# A nanobody against a bacterial CENP-V/GFA domain-containing protein

A tryptophan on one strand of the target, a bacterial CENP-V/GFA domain-containing protein, lies against two consecutive side chains of a nanobody's third binding loop, CDR3.

Target sequence: MQNGSCLCGAVAFTIDGELSQPSACHCGQCRKQSGHVWSSTWTHQDHLSFTASDTLTWFRASDTARRGFCRSCGSFLFWQHNDEDTISISMGALSEPTGLTLSKHIFVADKGDYYDITDDLPQRAQ

Starting nanobody: QVQLVESGGGLVRTGGSLRLSCAASGSIFDYAVVKWYRQAPGLQREWIATIPISGKTNYASSVEGRFTGSRENEETVYLYLNNLEPEDTAVYYCEVILLFSDRSYWGQGTQVTVSS

Structure prediction before any mutation:
């Protein structure tokens, strides 16, 4: 079982199930919302349970996808697509130790100009 | 740009089986949802299956129990078509929807023809 929260604690949750190997998303939406590259893991949505969610707010990024954040502290926490039975969860929201290690970079074609990727992990242009 | 290619269609007899594949450039399937559709001549495109990244496929009632979606790897997803009937004759399409972006892609389709 893994725990997580936003910065202020007003969104708090537990995960009872496997978490994917994390990826780092370099797409423009993820960079704007997180302030930099967004690292996330995913799990089946039935594994996620909230212990606090009063400030959890969803921004609909498109007709098919939504982005969850805490309206009190601004933490970007979740991403979800309507056709998925999974939810993506900010690595930064998880309590340590996570037992996870970053596995790849995605949407590298949309990378910001202000940084370099210096690890040897796989890079996917999209 | 992502390039999608469906393949595996062909002519089979009633009761036969086929394996369709949806192959994509860029090794994207571990962060993409895949949907399968078919379109028979003169009819509207019909949704038949959704394969989330978890792999737990959802099916339209018209194909449930006969068709099975599966993920092979980051580059290929399959749709297994079993116990085919003439009514399954159609062009089959995959749609690939990348997580985090609003981008989706369609292939050109692969023809399935089921003869009596």
């Amino acid at each position: 079982m893994q725990n997580g929260s936003c910065l202020c604690g007003a969104v708090a949750f537990t995960i009872d199930g496997e978490l994917s190997q994390p990826s780092a998303c370099h797409c423009g939406q993820c960079r704007k919302q997180s302030g930099h590259v967004w690292s996330s893991t995913w799990t089946h949505q039935d594994h996620l349970s909230f212990t606090a969610s009063d400030t959890l707010t969803w921004f609909r990024a498109s007709d098919t996808a939504r982005r969850g954040f805490c309206r009190s502290c601004g933490s970007f926490l979740f991403w979800q697509h309507n056709d998925e039975d999974t939810i993506s969860i900010s690595m930064g929201a998880l309590s340590e130790p996570t037992g996870l290690t970053l596995s790849k970079h995605i949407f590298v074609a949309d990378k910001g100009d202000y940084y370099d990727i210096t690890d040897d992990l796989p890079q996917r242009a999209q | 740009q992502v390039q999608l290619v469906e393949s595996g269609g062909g002519l089979v007899r009633t009761g036969g089986s086929l394996r369709l594949s949806c192959a994509a450039s860029g090794s994207i399937f571990d962060y993409a949802v895949v949907k399968w559709y078919r379109q028979a001549p003169g009819l509207q495109r019909e949704w038949i299956a959704t394969i989330p990244i978890s792999g737990k496929t959802n099916y339209a009632s018209s194909v449930e129990g006969r068709f099975t979606g599966s993920r092979e790897n980051e580059e290929t997803v399959y749709l297994y078509l079993n116990n085919l009937e003439p009514e399954d004759t159609a062009v089959y399409y995959c749609e690939v929807i990348l997580l985090f972006s609003d981008r989706s892609y369609w292939g050109q389709g692969t023809q399935v023809t089921v003869s009596s």

That tryptophan is W79, and its partners are binder L99 and F100. CDR2 faces the target's acidic D83, E84 and D85, while CDR1 meets its R124 and Q126. Numbering runs sequentially along each chain, without an antibody scheme. All structures are computed, and every verdict on binding comes from a predicted score, not a measurement. The baseline is the best design so far.

## G26T, K35H, I53W

Swapping G to T at position 26, K to H at position 35 and I to W at position 53 is predicted to destabilize the complex greatly. Originally, binder K35 pairs with target D83, and binder I53 rests against target W42, E84 and T86. Lost charge or added bulk could be responsible, but the mutant cannot be placed reliably.

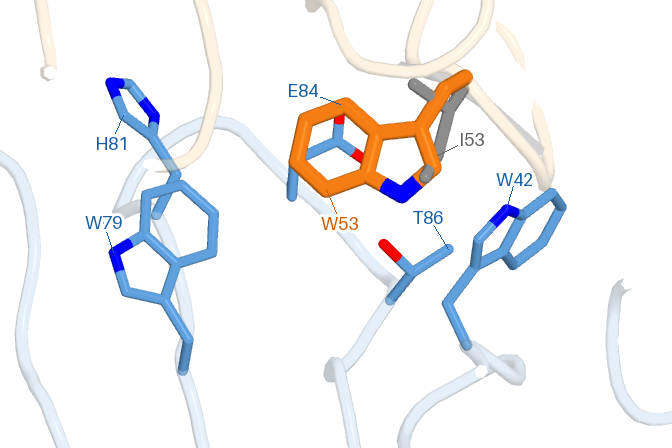
I to W at position 53, overlaid on the earlier pose near target W42 and E84, with the old side chain gray, the new orange and the target blue. The close-ups each come from a single predicted structure, whose polar contacts are dashed; the text follows the consensus of the predictions, so the two can differ.

## Y31L, L99Y, D102N

With Y to L at position 31, L to Y at position 99 and D to N at position 102, predicted binding is about unchanged. Binder L31 keeps only target I106 and R124 of the tyrosine's partners, while binder Y99 and N102 hydrogen-bond to target E84 and Q29, respectively. Gains and losses may cancel, and the baseline stands.

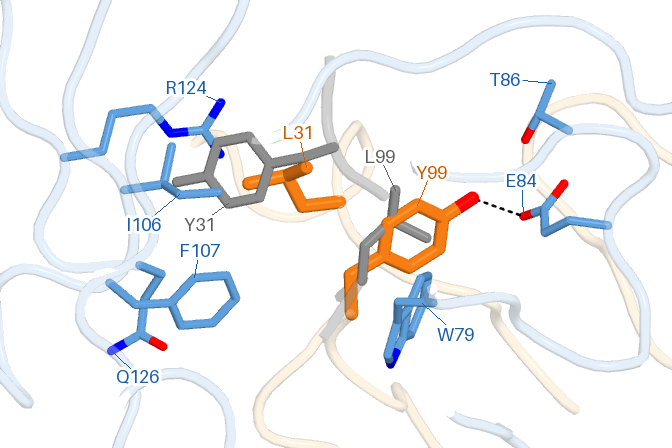
Y to L at position 31 and L to Y at position 99, with target W79, E84, I106 and R124.

## F100L, Y105D

The mutant carrying F to L at position 100 and Y to D at position 105 is expected to be a weaker binder. Binder F100 fills a largely hydrophobic pocket of target C25, C30, W38, W79, S88, I106 and F107. Leucine reaches only C25, W38 and W79 there. Since binder Y105 only grazed the target, an underfilled pocket is the likelier cause.

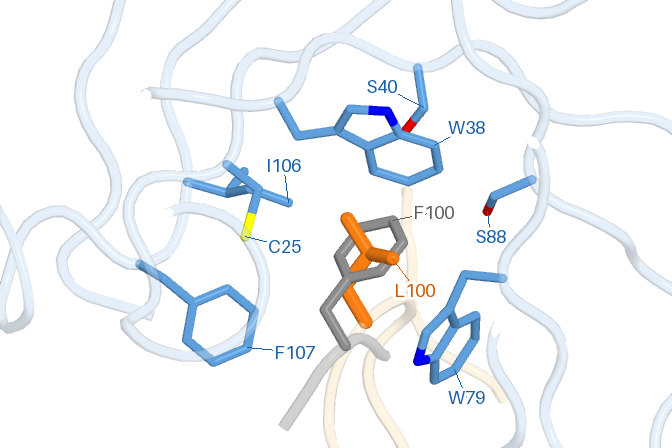
F to L at position 100, among target C25, W38, W79 and F107.

## I53R, I97E

Changing I to R at position 53 and I to E at position 97 is predicted to stabilize the complex. In CDR2, R53 preserves the isoleucine's packing and adds a salt bridge to target E84 and hydrogen bonds to target T86 and S88. In CDR3, E97 hydrogen-bonds to target H81, although it approaches the like charge of target D83. Both swaps bring polar groups to polar partners, and both enter the baseline.

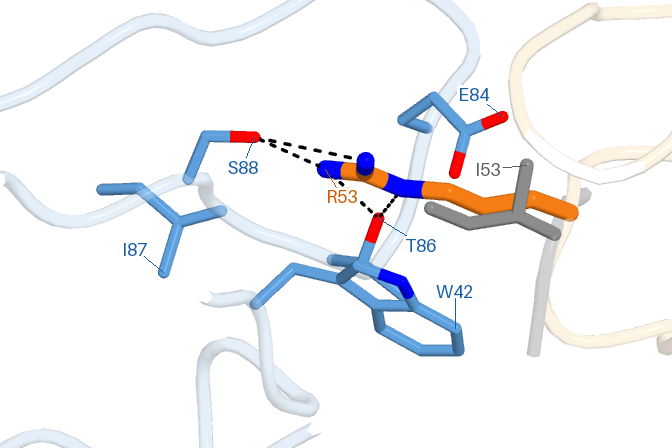
I to R at position 53, with target W42, E84, T86 and S88.

## Y31F, Y105F

Two swaps, Y to F at position 31 and at position 105, give a mutant that is inferior by the score. In this baseline both tyrosines hydrogen-bond to target Q126. Phenylalanine lacks the hydroxyl and both bonds vanish, which plausibly loosens the hold on the target's end.

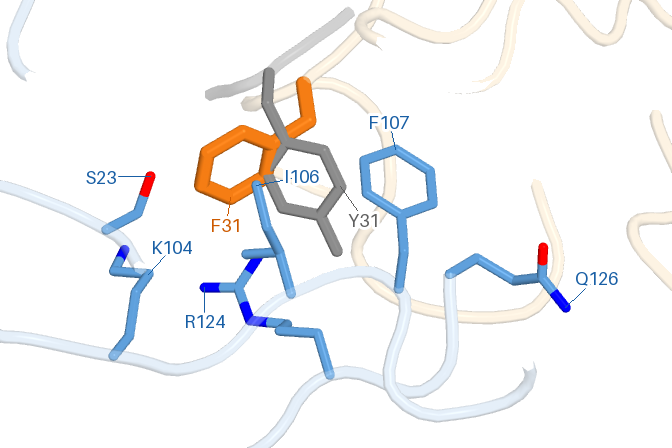
Y to F at position 31, near target S23, K104, I106 and Q126.

## I28Q, E97L, R103W

Combining I to Q at position 28, E to L at position 97 and R to W at position 103 yields a design predicted to bind far more weakly. Binder L97 cannot hydrogen-bond to target H81, and binder W103 forfeits the salt bridge to target D110 and the bond to target Q126. Position 28 stays peripheral, so the CDR3 losses probably matter more.

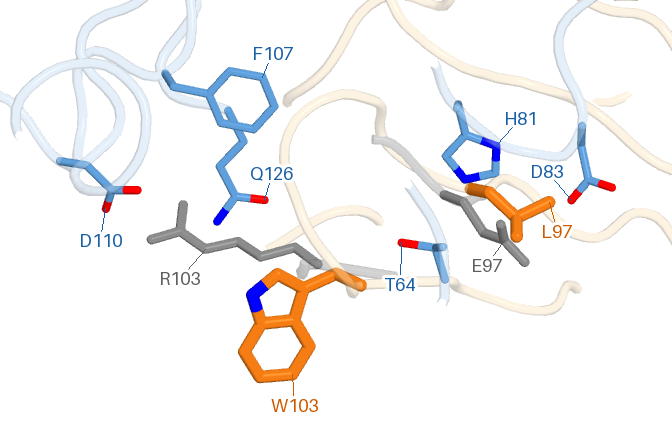
E to L at position 97 and R to W at position 103, with target H81, D110 and Q126.

## R53K, L99Y, S101D

The mutant with R to K at position 53, L to Y at position 99 and S to D at position 101 is superior by the score. Binder Y99 stays against target W79 and hydrogen-bonds to target E84. Binder D101 adds contact with target C27 and a backbone bond to target Q29, despite the target's nearby D110. These gains may outweigh the retreat of binder K53, which keeps only its backbone bond to target E84. All three swaps carry forward.

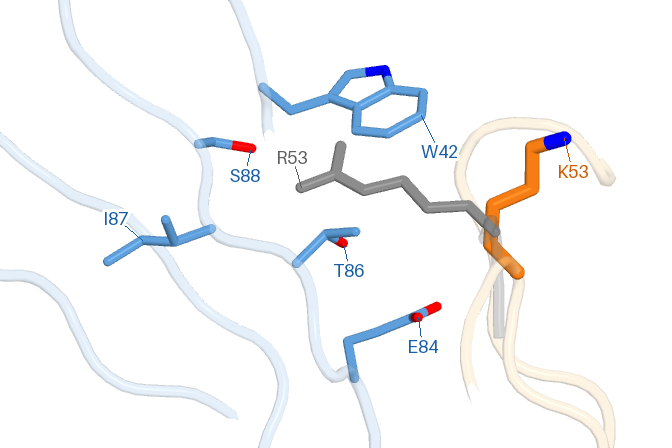
R to K at position 53, beside target W42, E84 and T86.

## S27H, Y31R, F100R

A much weaker binder is expected from S to H at position 27, Y to R at position 31 and F to R at position 100. No trustworthy pose emerges. Burying a charge in the hydrophobic pocket around target W38 and W79 would be costly, though the CDR1 swaps may contribute.

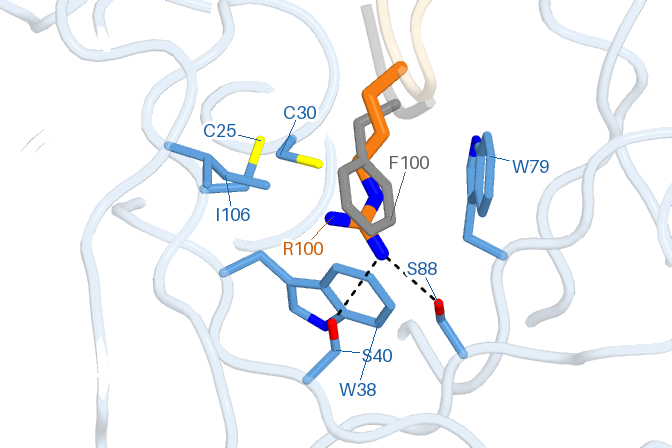
F to R at position 100, with target C25, C30, W38 and W79.

## S27E, Y31V, P52S

Swapping S to E at position 27, Y to V at position 31 and P to S at position 52 leaves the score roughly level, so the baseline stays. Binder E27 retains the backbone bond to target R124. Binder V31 touches only target F107, a loss perhaps offset by a hydrogen bond from binder S52 to target E84.

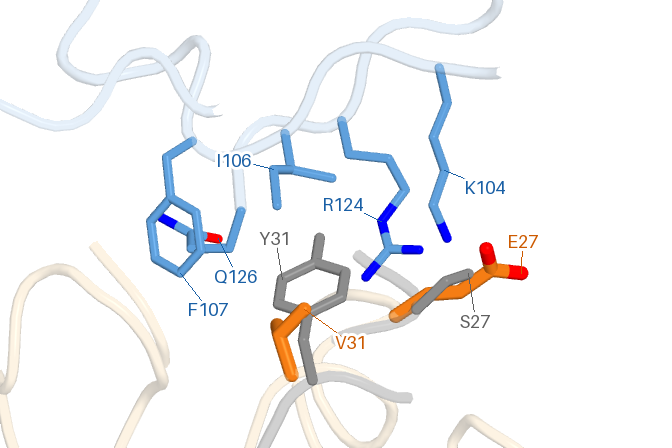
Y to V at position 31 and S to E at position 27, near target F107 and R124.

## S27D, V33Y, S54Q, G55H

Together, S to D at position 27, V to Y at position 33, S to Q at position 54 and G to H at position 55 are predicted to destabilize the complex severely. In the baseline, binder V33 sits against target H81 and E84, and binder S54 bonds to target E84 and T86. Larger side chains may crowd this area, but the mutant's pose is too uncertain to tell.

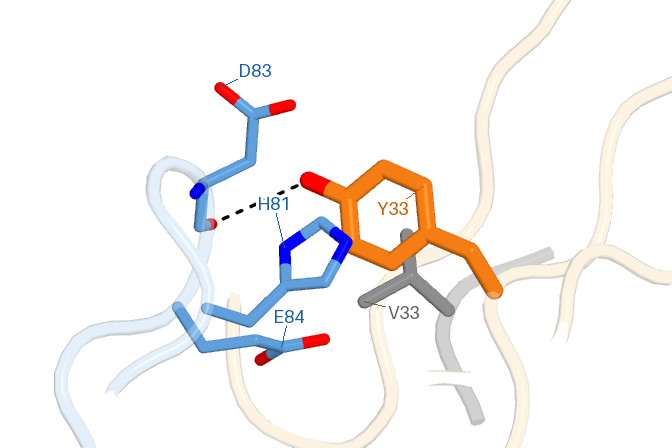
V to Y at position 33, with target H81, D83 and E84.

## P52D, D102F

With P to D at position 52 and D to F at position 102, the design is far inferior by the score. Binder D52 sets a negative charge beside target E84, and binder F102 touches target S62 without the former hydrogen bond. Repulsion and the missing bond could both count.

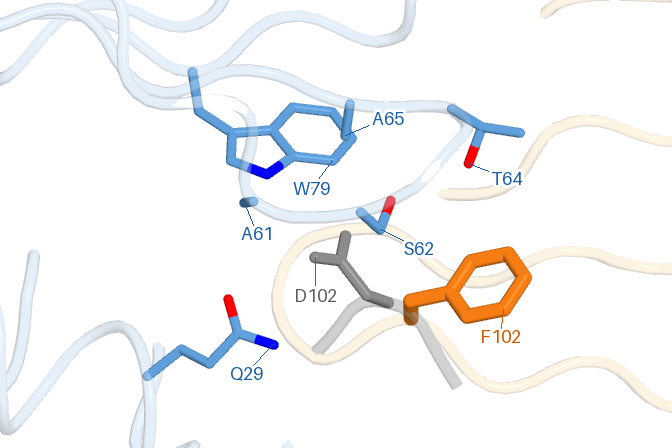
D to F at position 102, near target Q29, S62 and T64.

## Y99E, D102H

The mutant bearing Y to E at position 99 and D to H at position 102 is predicted to bind much more weakly. Binder E99 still meets target W79 but presumably repels target E84, to which the tyrosine bonded. Binder H102 lies against target A61, S62 and A65, losing the aspartate's hydrogen bond.

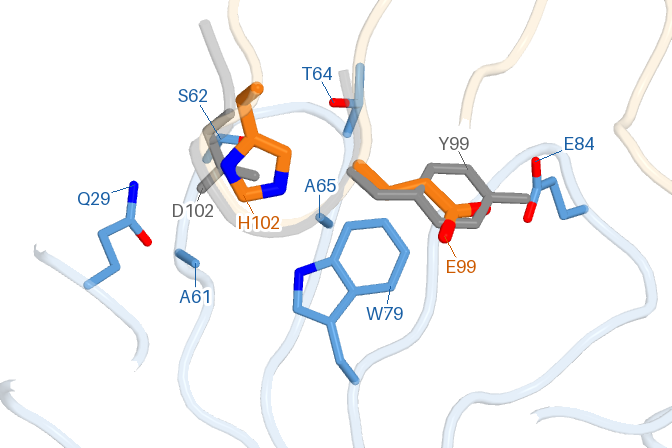
D to H at position 102 and Y to E at position 99, with target S62, W79 and E84.

## Y31R, A32P, K53L

Changing Y to R at position 31, A to P at position 32 and K to L at position 53 is expected to make a far weaker binder. Binder R31 leaves the patch around target I106 and F107 for target W42 and T86, and binder S27 loses its bond to target R124. Binder L53 keeps the lysine's backbone bond, so a rearranged CDR1 seems the likelier explanation.

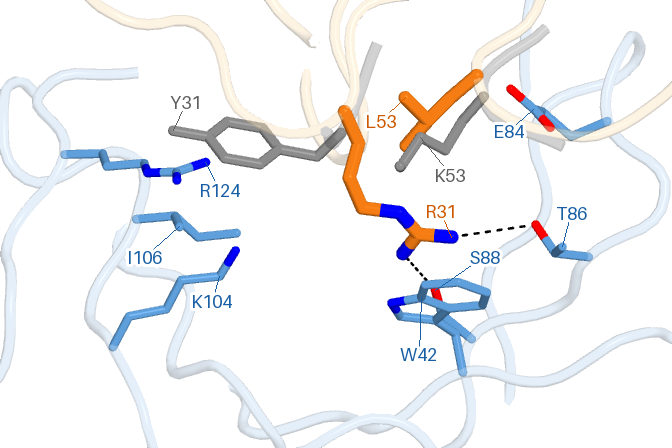
Y to R at position 31 and K to L at position 53, with target W42, E84, T86 and I106.

## S27P, L98P

Introducing S to P at position 27 and L to P at position 98 is predicted to destabilize the complex. Both prolines maintain their predecessors' contacts, yet binder Y31 slips off target F107 and Q126. Proline's restricted backbone may act indirectly, by reshaping the loops.

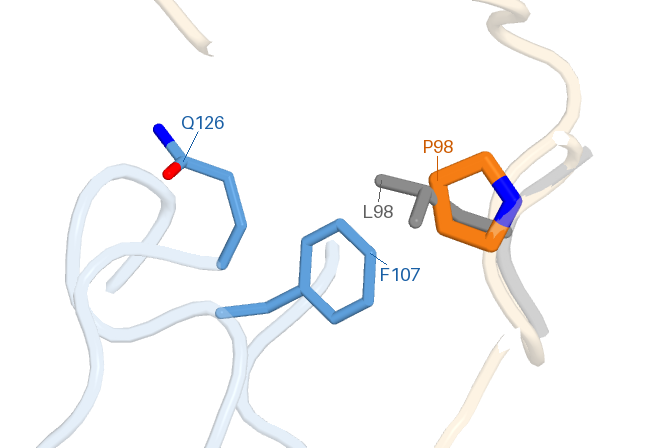
L to P at position 98, beside target F107 and Q126.

## P52T, K53R, Y99F, D101N

The mutant with P to T at position 52, K to R at position 53, Y to F at position 99 and D to N at position 101 is predicted to bind more tightly. Binder T52 hydrogen-bonds to target D85, and binder R53 recovers its network with target E84, T86 and S88. Binder F99 rests on target W79, H81 and E84. Binder N101 keeps target C27 and F107 without placing a like charge near target D110. All four swaps are kept, and none can be credited alone.

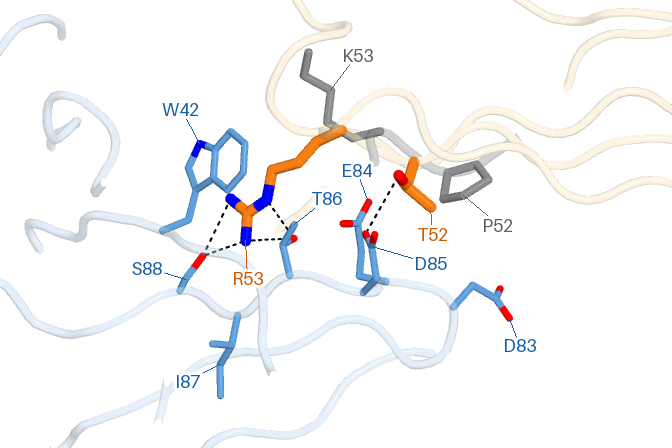
K to R at position 53 and P to T at position 52, with target E84, D85, T86 and S88.

## What the target wants from a binder

This last mutant is the best overall, far superior to the start by the score, with a confidently modelled interface. It differs from the start at T52, R53, E97, F99 and N101.

Final nanobody: QVQLVESGGGLVRTGGSLRLSCAASGSIFDYAVVKWYRQAPGLQREWIATITRSGKTNYASSVEGRFTGSRENEETVYLYLNNLEPEDTAVYYCEVELFFNDRSYWGQGTQVTVSS

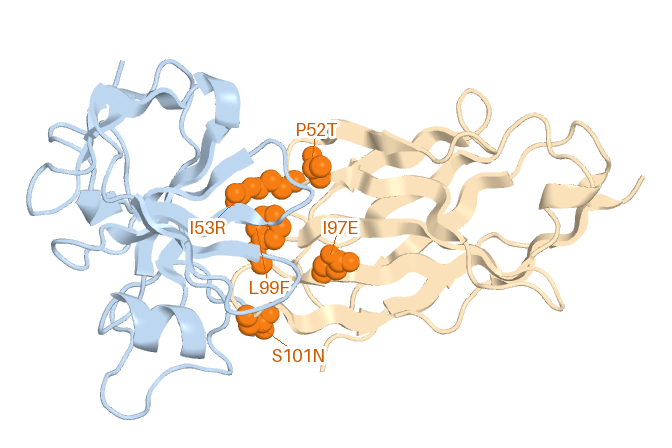
The final complex, with the target pale blue, the binder pale orange and side chains that differ from the start as orange spheres.

The predictions favor an aromatic CDR3 core, with F100 in the hydrophobic pocket and F or Y at position 99 against target W79. Around it they favor polar partners: binder E97 for target H81, binder D102 for target S62, and a retained R103. Facing the target's acidic stretch, they favor a positive residue at position 53, where arginine makes the richest contacts, and compact, uncharged residues at 52 and 54. Binder Y31 makes broad contacts, although mutants with L or V there hold level.

The predictions argue against acids at positions 52 and 99 beside target E84, arginine at 31 or 100, added bulk around 33 and 53 to 55, and new loop prolines. Because every mutant combines swaps, each of these preferences remains an inference.